# Design review: a helical minibinder against RsfS

## The starting design and its site

The starting design was a 91-residue minibinder of four helices, directed at the bacterial ribosomal silencing factor RsfS.

Target sequence: MAPNGIEWEASMNSKALAERISRLVVEKKAYDVIVMDLTKIASFTDFFVICSVDSDHQAKAVLDHLDEQLHSVDAVKPWHVEGGSGSSWVLMDFIDVVVHLFRPEAREFYSLEKLWADAGTTRIEDSVEEKS

Starting binder: MSEEERGYLRRLLRALRKLRELAEEVRRDEEMESDDKIAAIVVVPAVASALVQGMTFEEVKRKIEANPGYREMLERLLPRLIKIYEELEAQ

Co-folded model of the target and the binder:
Amino acid sequence: MAPNGIEWEASMNSKALAERISRLVVEKKAYDVIVMDLTKIASFTDFFVICSVDSDHQAKAVLDHLDEQLHSVDAVKPWHVEGGSGSSWVLMDFIDVVVHLFRPEAREFYSLEKLWADAGTTRIEDSVEEKS
Amino acid sequence: MSEEERGYLRRLLRALRKLRELAEEVRRDEEMESDDKIAAIVVVPAVASALVQGMTFEEVKRKIEANPGYREMLERLLPRLIKIYEELEAQ
Repeated sequence: MAPNGIEWEASMNSKALAERISRLVVEKKAYDVIVMDLTKIASFTDFFVICSVDSDHQAKAVLDHLDEQLHSVDAVKPWHVEGGSGSSWVLMDFIDVVVHLFRPEAREFYSLEKLWADAGTTRIEDSVEEKS
Repeated sequence: MSEEERGYLRRLLRALRKLRELAEEVRRDEEMESDDKIAAIVVVPAVASALVQGMTFEEVKRKIEANPGYREMLERLLPRLIKIYEELEAQ
């Protein structure tokens, strides 16, 4: 019985990974979070998680949170990161899932949702404001 | 599966490989600004998806151009994208 034999199962289901990432970004106050399902497409990854942040510091907090939590819990680390805390668009590539963090103006300008309109899209609720 | 279908599938797989190589080439380009680099990285797989679905290159180009943010990067990538698409359709 090899729990790590399934390590190659990166098998942590890519859908489950995308859902986890979407919750993690919400924890750091990212908003307008959506998940795009690319699994029906001959594409380079399975899912995008797209979200908005309002500042460089928030972007850094989100990216650091993802890196730390996914590494420690899921043994997942980014393969590539493009952009940084000063960028209006940051990409964090976890191989099976790619995270896109945008400043709102850049998000509207690039409109990934329109570029990938044929992908399945799921909106993640931004908040639990009903309780808070 | 017929010989013609096998030939097409081989060309399609080659086109997809070239698109992946293009995306990797873009990722390594140290002169490109970050936003432009990411725009190219997401545009290339969108073309790959369109090829698999049988969409015309004009349809894909129109989708990309609908977002003005991709126009500059699209112009830079067009010669490579057109060549890849033509190789899929030629032969």

The binder's helix 2 lay along a largely hydrophobic surface. Its Ile38 and Val42 met the target around Trp89, while Pro45, Ala46 and Ser49 gathered at target Trp116. Helix 1 reached target Phe44, Trp79 and His80, and Tyr70 of helix 4 rested against target Trp89, Tyr110 and Leu115. Binder Lys37 and Lys63 formed salt bridges with target Glu82 and Asp118, respectively.

Nothing was assayed: all structures and effects on binding were predicted by a model. Each step mutated the best design so far, called the reference, and was compared with it.

## The Asp118 edge and helix 4

Step 1 made D36S/K63Y/P68F. Lys63 had paired with target Asp118, while Asp36 and Pro68 only grazed target Tyr110 and Phe109. The modelled interaction became much weaker. Tyr63 lay against target Leu115, and the other new residues found no lasting contact. Losing the salt bridge may have contributed, but its share could not be separated.

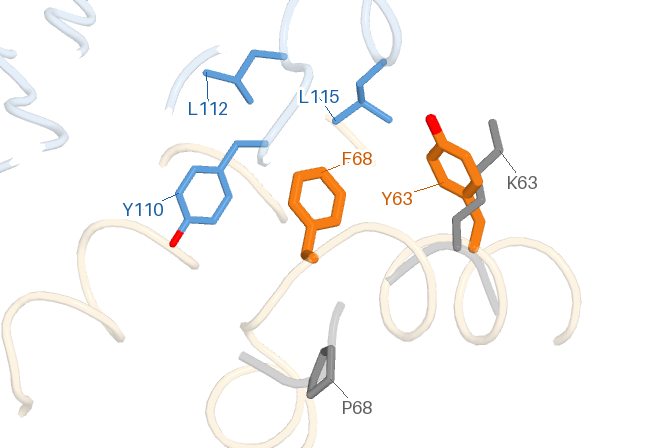
K63Y and P68F near target Tyr110, Leu112 and Leu115, with the old binder laid onto the new pose, old side chains gray, new ones orange and target residues blue. The close-ups each come from a single predicted structure, whose polar contacts are dashed; the text counts only contacts that most of the models share.

Step 2, L88M, changed a helix 4 residue with no stable contact to the target. The predicted effect was positive, and this variant became the reference. Met88 made no stable contact either, so the interface did not explain the gain.

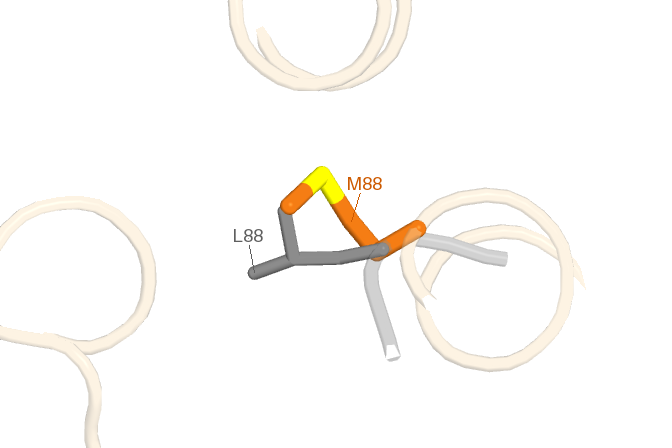
L88M, with no target residue near enough to be drawn.

## Helix 2 at Ala42 and Glu82

In step 3, S49A replaced a serine that had hydrogen-bonded to the backbone of target Ala42 and touched target Trp116. The predicted effect was strongly negative. Ala49 still touched the tryptophan, but the hydrogen bond was gone, suggesting that the hydroxyl helped anchor helix 2 to this target loop.

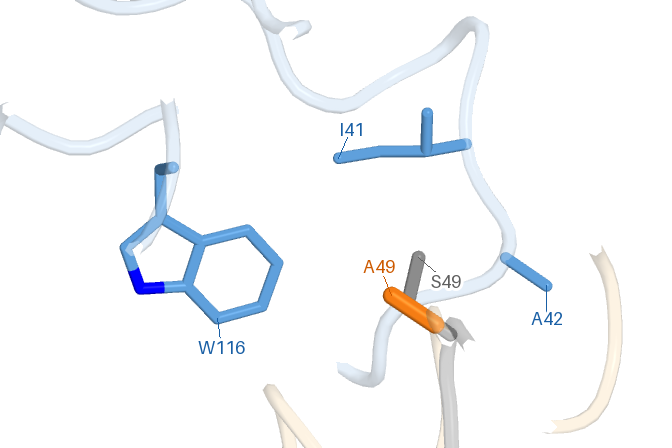
S49A beside target Ile41, Ala42 and Trp116.

Step 4 applied K37R to the lysine paired with target Glu82. The modelled interaction weakened. Arg37 kept both the packing and the salt bridge, while binder Val44 lost target Phe44. Charge alone was apparently not enough, and the bulkier arginine may have shifted the helix.

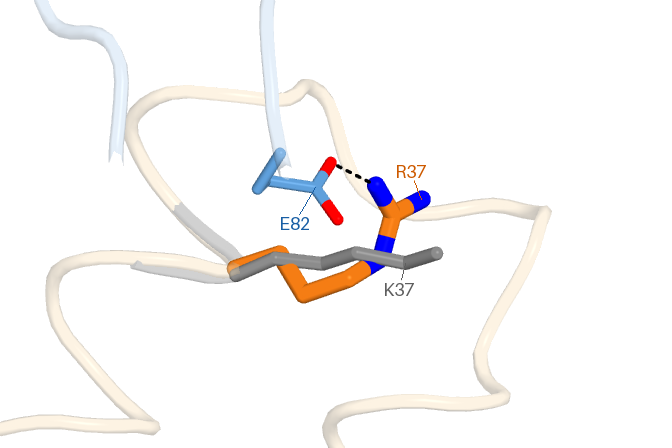
K37R beside target Glu82.

## The target's strands and charged rim

Step 5 combined R27Y/S34Y/I38L. Arg27 had touched target His80, Ser34 had hydrogen-bonded to the backbone of target Gly83, and Ile38 had nestled among target Glu82, Trp89, Val90 and Leu91. A large negative effect was predicted. The binder could no longer be placed reliably, leaving no contacts to interpret.

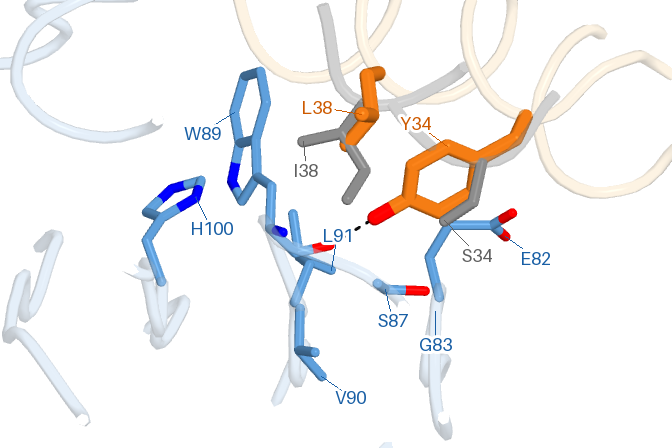
I38L and S34Y among target residues including Glu82, Gly83, Trp89 and Leu91.

Step 6 changed only the arginine against target His80, with R27W. The modelled interaction was far weaker. Trp27 touched target Trp79 and hydrogen-bonded to His80, but binder Arg20 lost target Phe44 and binder Tyr70 lost target Trp89. Accommodating a rigid ring at the edge probably disturbed the fit elsewhere.

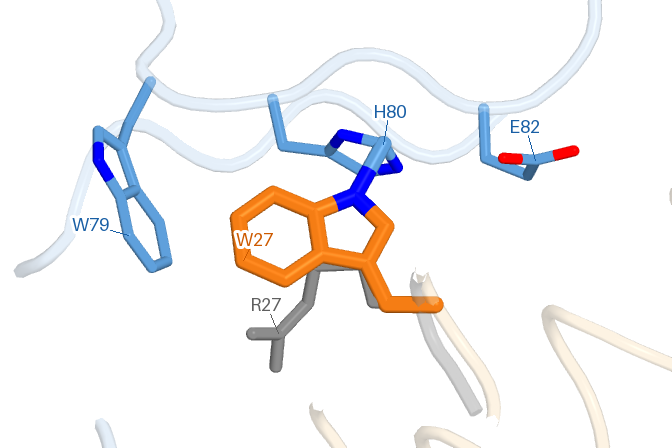
R27W with target Trp79, His80 and Glu82.

Step 7 introduced K37E/K63R/N67D. The lysines had bridged to target Glu82 and Asp118, and Asn67 had brushed the target around Ser111. The predicted effect was heavily negative, and no dependable binding geometry emerged. Repulsion between binder Glu37 and target Glu82 was a plausible cause, though it was not tested alone.

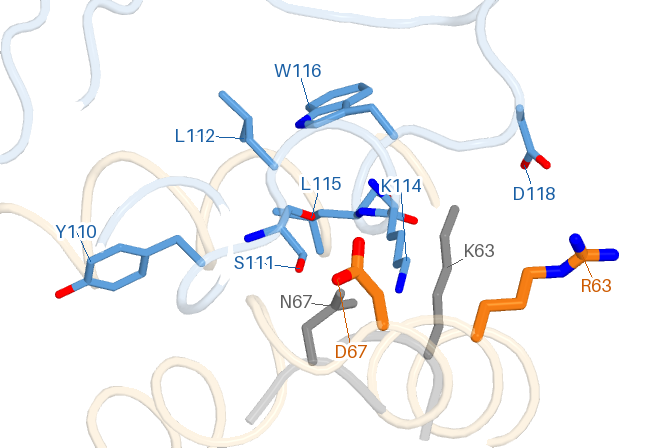
N67D and K63R, laid onto the earlier design's pose, near target Tyr110, Ser111, Leu115 and Asp118.

Step 8, E24R, reversed the charge of a helix 1 residue that then had no persistent target contact. The modelled interaction weakened sharply. Arg24 found no partner either; binder Arg27 gained a salt bridge to target Asp93, and binder Val44 lost target Phe44. These shifts did not clearly account for so large a loss.

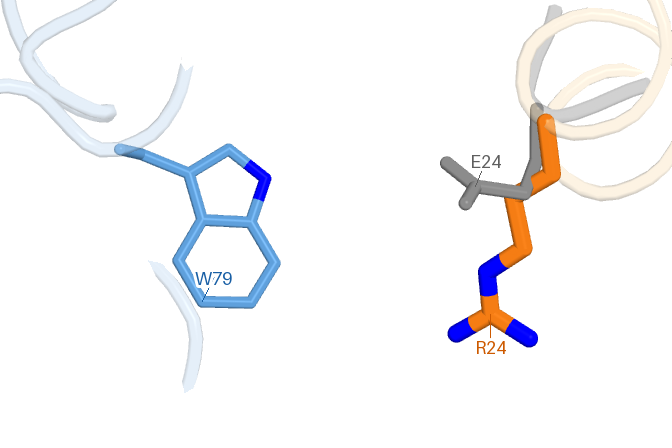
R24 from the E24R mutation, near target Trp79.

## Around Phe44 and Trp116

Step 9 made P45K/A48S/K63R. Pro45 had rested on target Phe44 and Trp116, Ala48 had also met Phe44, and Lys63 had paired with target Asp118. The modelled interaction grew stronger, and all three mutations joined L88M in the reference.

Lys45 lay against target Phe44, Ser48 skimmed target Ser43, and Arg63 retained the salt bridge. Binder Val42 gained target Trp116 and binder Ser49 bonded to the backbone of target Ile41, although some packing on target Phe44 and Leu115 was lost. Removing a proline may have let helix 2 settle differently, but no single mutation could be credited.

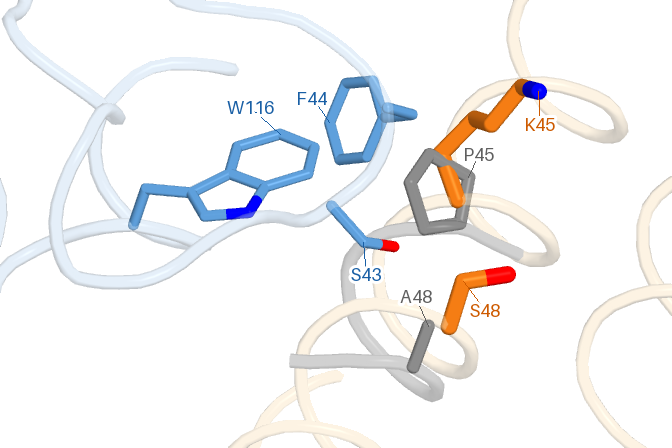
P45K and A48S with target Ser43, Phe44 and Trp116.

Step 10 tried S34T/A46L/R63Q. Ser34 had grazed target Glu82, Gly83 and Ser87, Ala46 had touched target Trp116, and Arg63 had bridged to target Asp118. The predicted effect was roughly neutral, so the reference stayed. Thr34 met target Glu82, Leu46 added target Leu115, and Gln63 hydrogen-bonded to that leucine's backbone. Either the salt bridge was dispensable or the new contacts offset its loss.

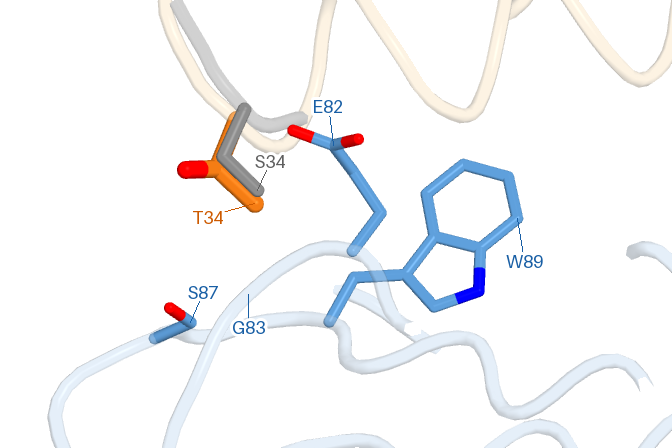
S34T near target Glu82, Gly83, Ser87 and Trp89.

In step 11, R27E/S34E/A46I altered the same lightly engaged serine and the alanine on target Trp116, plus the arginine on target Trp79 and His80. The modelled interaction became much weaker. Glu27 kept only the histidine contact, Glu34 hydrogen-bonded to target Ser87, and Ile46 touched target Leu115 and Trp116. Added negative charge in the region of target Glu82 may have been the problem.

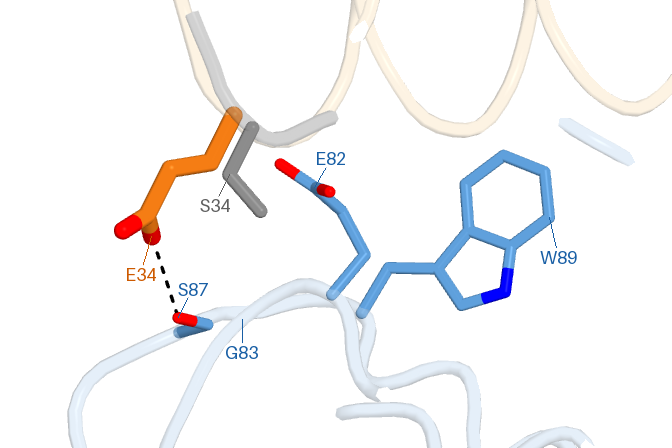
S34E near target Glu82, Gly83, Ser87 and Trp89.

Step 12, A46E, singled out the alanine on target Trp116. Its predicted effect was negative. Glu46 also reached target Leu115, but a carboxylate between these nonpolar side chains probably cost more in lost hydration than it returned in packing.

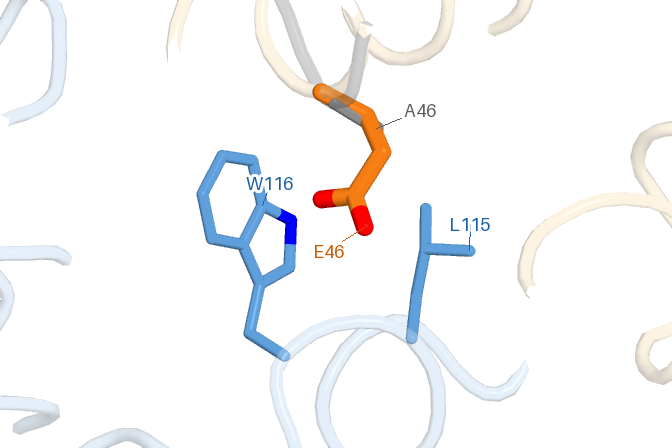
A46E beside target Leu115 and Trp116.

## Trp89, Tyr110 and the adjoining surface

Step 13 combined A39V/K45F/Y70K. Ala39 had touched target Tyr110, and Lys45 target Phe44. Tyr70 had lain against target Trp89, Tyr110 and Leu115, with a hydrogen bond to the Tyr110 backbone. The predicted effect was strongly negative. Val39 and Phe45 both reached additional aromatic residues, while Lys70 kept the hydrogen bond and the leucine contact but lost the aromatic packing. That loss may have outweighed the additions.

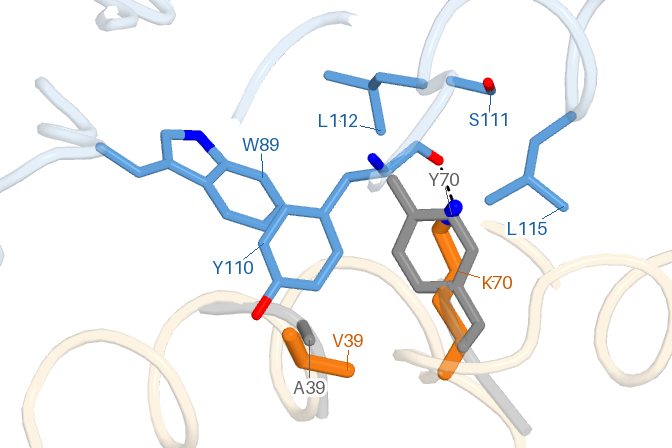
Y70K and A39V with target residues including Trp89, Tyr110 and Leu115.

Step 14, D35Y, replaced an aspartate hydrogen-bonded to target Ser88. The modelled interaction got weaker. Tyr35 only brushed target Ser88, Trp89 and Tyr110, and the polar links made by binder Lys37 and Ser49 were lost. A short hydrogen-bond acceptor seemed to suit this spot better than a large ring.

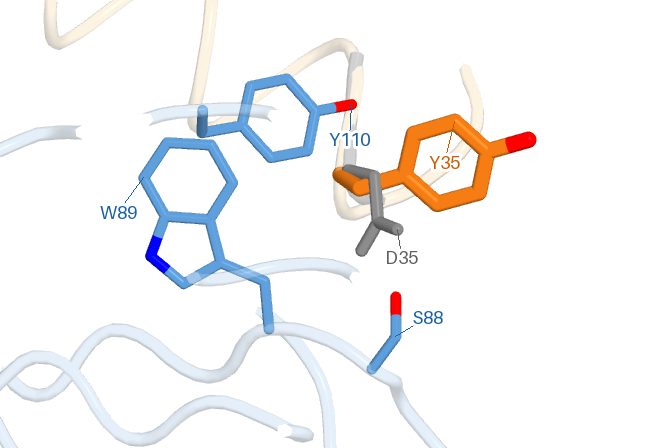
D35Y near target Ser88, Trp89 and Tyr110.

Step 15 made E24Y/R27F/Y70M. Glu24 by now touched target Trp79, Arg27 lay on target Trp79 and His80, and Tyr70 occupied its site at target Tyr110. A far weaker interaction was modelled. All three replacements kept their packing partners, but Met70 lacked the backbone hydrogen bond and binder Lys37 lost its salt bridge. Those polar losses, or another ring at position 27, could have been responsible.

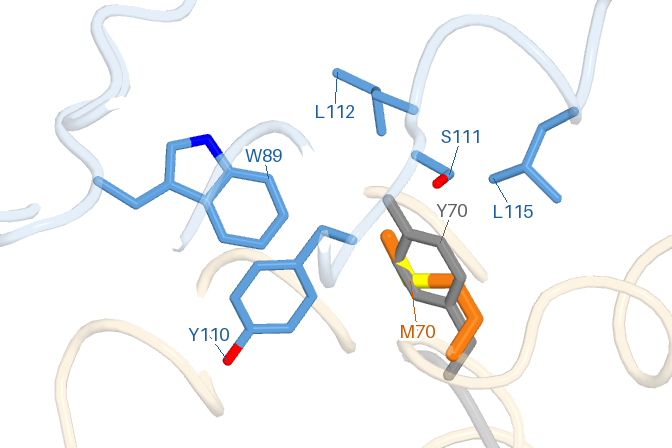
Y70M with target Trp89, Tyr110, Ser111, Leu112 and Leu115.

Step 16 introduced I38M/R63F/Y70L, changing the isoleucine on target Trp89 and its neighbours, the arginine paired with target Asp118, and the tyrosine bonded to target Tyr110. The predicted effect was large and negative. Met38 kept the same partners, Phe63 merely grazed target Leu115, and Leu70 held only that leucine. The losses at binder positions 63 and 70 offered the likeliest explanation.

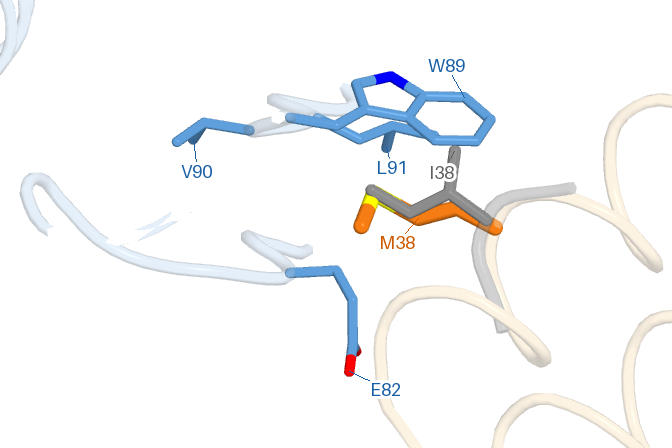
I38M against target Glu82, Trp89, Val90 and Leu91.

Step 17, K45R, exchanged the lysine lying on target Phe44. The modelled interaction was essentially unchanged, and the mutation was not kept. Arg45 preserved that contact and added a salt bridge to target Asp93, whose benefit may have been cancelled by the cost of desolvating both charges.

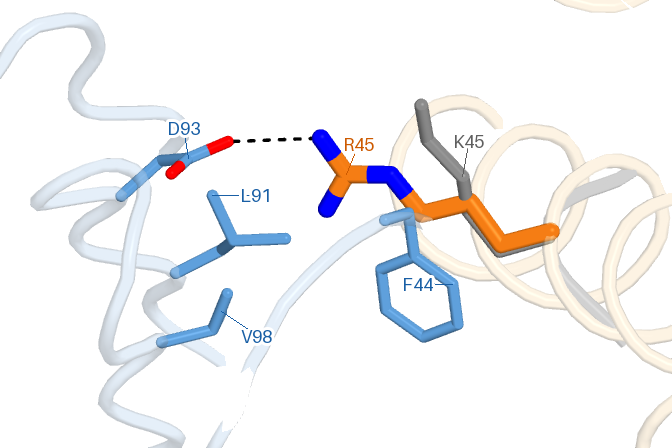
K45R with target Phe44, Leu91, Asp93 and Val98.

Step 18 tested Y70L alone, removing the tyrosine that spanned target Trp89, Tyr110 and Leu115. The predicted effect was negative. Leu70 touched only target Leu115 and made no hydrogen bond, suggesting that hydrophobicity could not replace tyrosine's reach and hydroxyl. The loss was smaller than in step 16, so the other mutations there probably added harm.

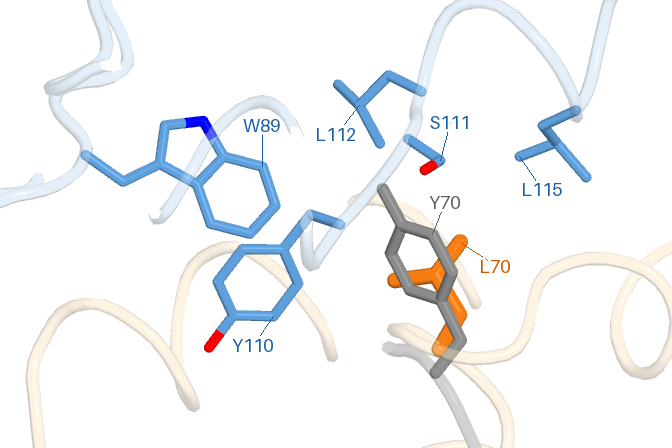
Y70L with target Trp89, Tyr110, Ser111, Leu112 and Leu115.

## The whole interface

The best design carried P45K/A48S/K63R/L88M, from steps 2 and 9. Its modelled interaction was stronger than that of the starting design, and its interface was predicted with confidence.

Final binder: MSEEERGYLRRLLRALRKLRELAEEVRRDEEMESDDKIAAIVVVKAVSSALVQGMTFEEVKRRIEANPGYREMLERLLPRLIKIYEEMEAQ

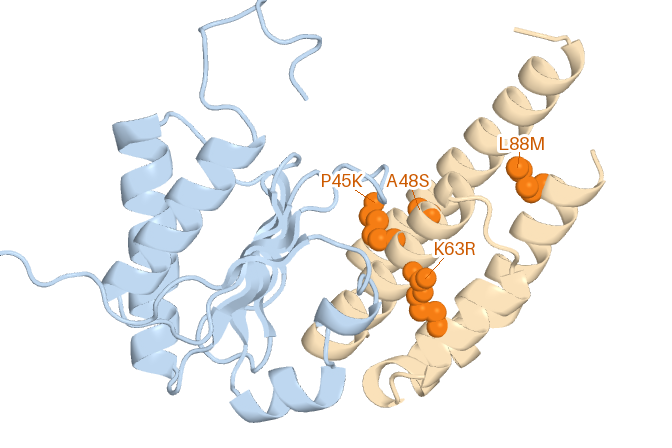
The final complex, with the target pale blue, the binder pale orange and side chains that differ from the start as orange spheres.

The predictions favored a hydrophobic centre held by well-placed polar groups. Binder Ile38, Ala39, Val42 and Ala46 covered the surface around target Trp89, Tyr110 and Trp116. Single mutations gave the clearest support for tyrosine at binder position 70, serine at 49 and aspartate at 35, each supplying a hydrogen bond, and for lysine at 37 opposite target Glu82. Position 45 accepted lysine or arginine against target Phe44. Long polar side chains appeared to suit position 63, and leucine was tolerated at 46, though both readings came from combined mutations. Methionine was favored at 88 for no visible reason.

The predictions disfavored glutamate at binder position 46, arginine at 24, tyrosine at 35 and every variant that replaced Arg27 or Tyr70. Rings at 63 and an acid at 37 also fared poorly, but only in combinations. Extra contacts from larger side chains were an unreliable guide, since they often came with losses elsewhere on the interface.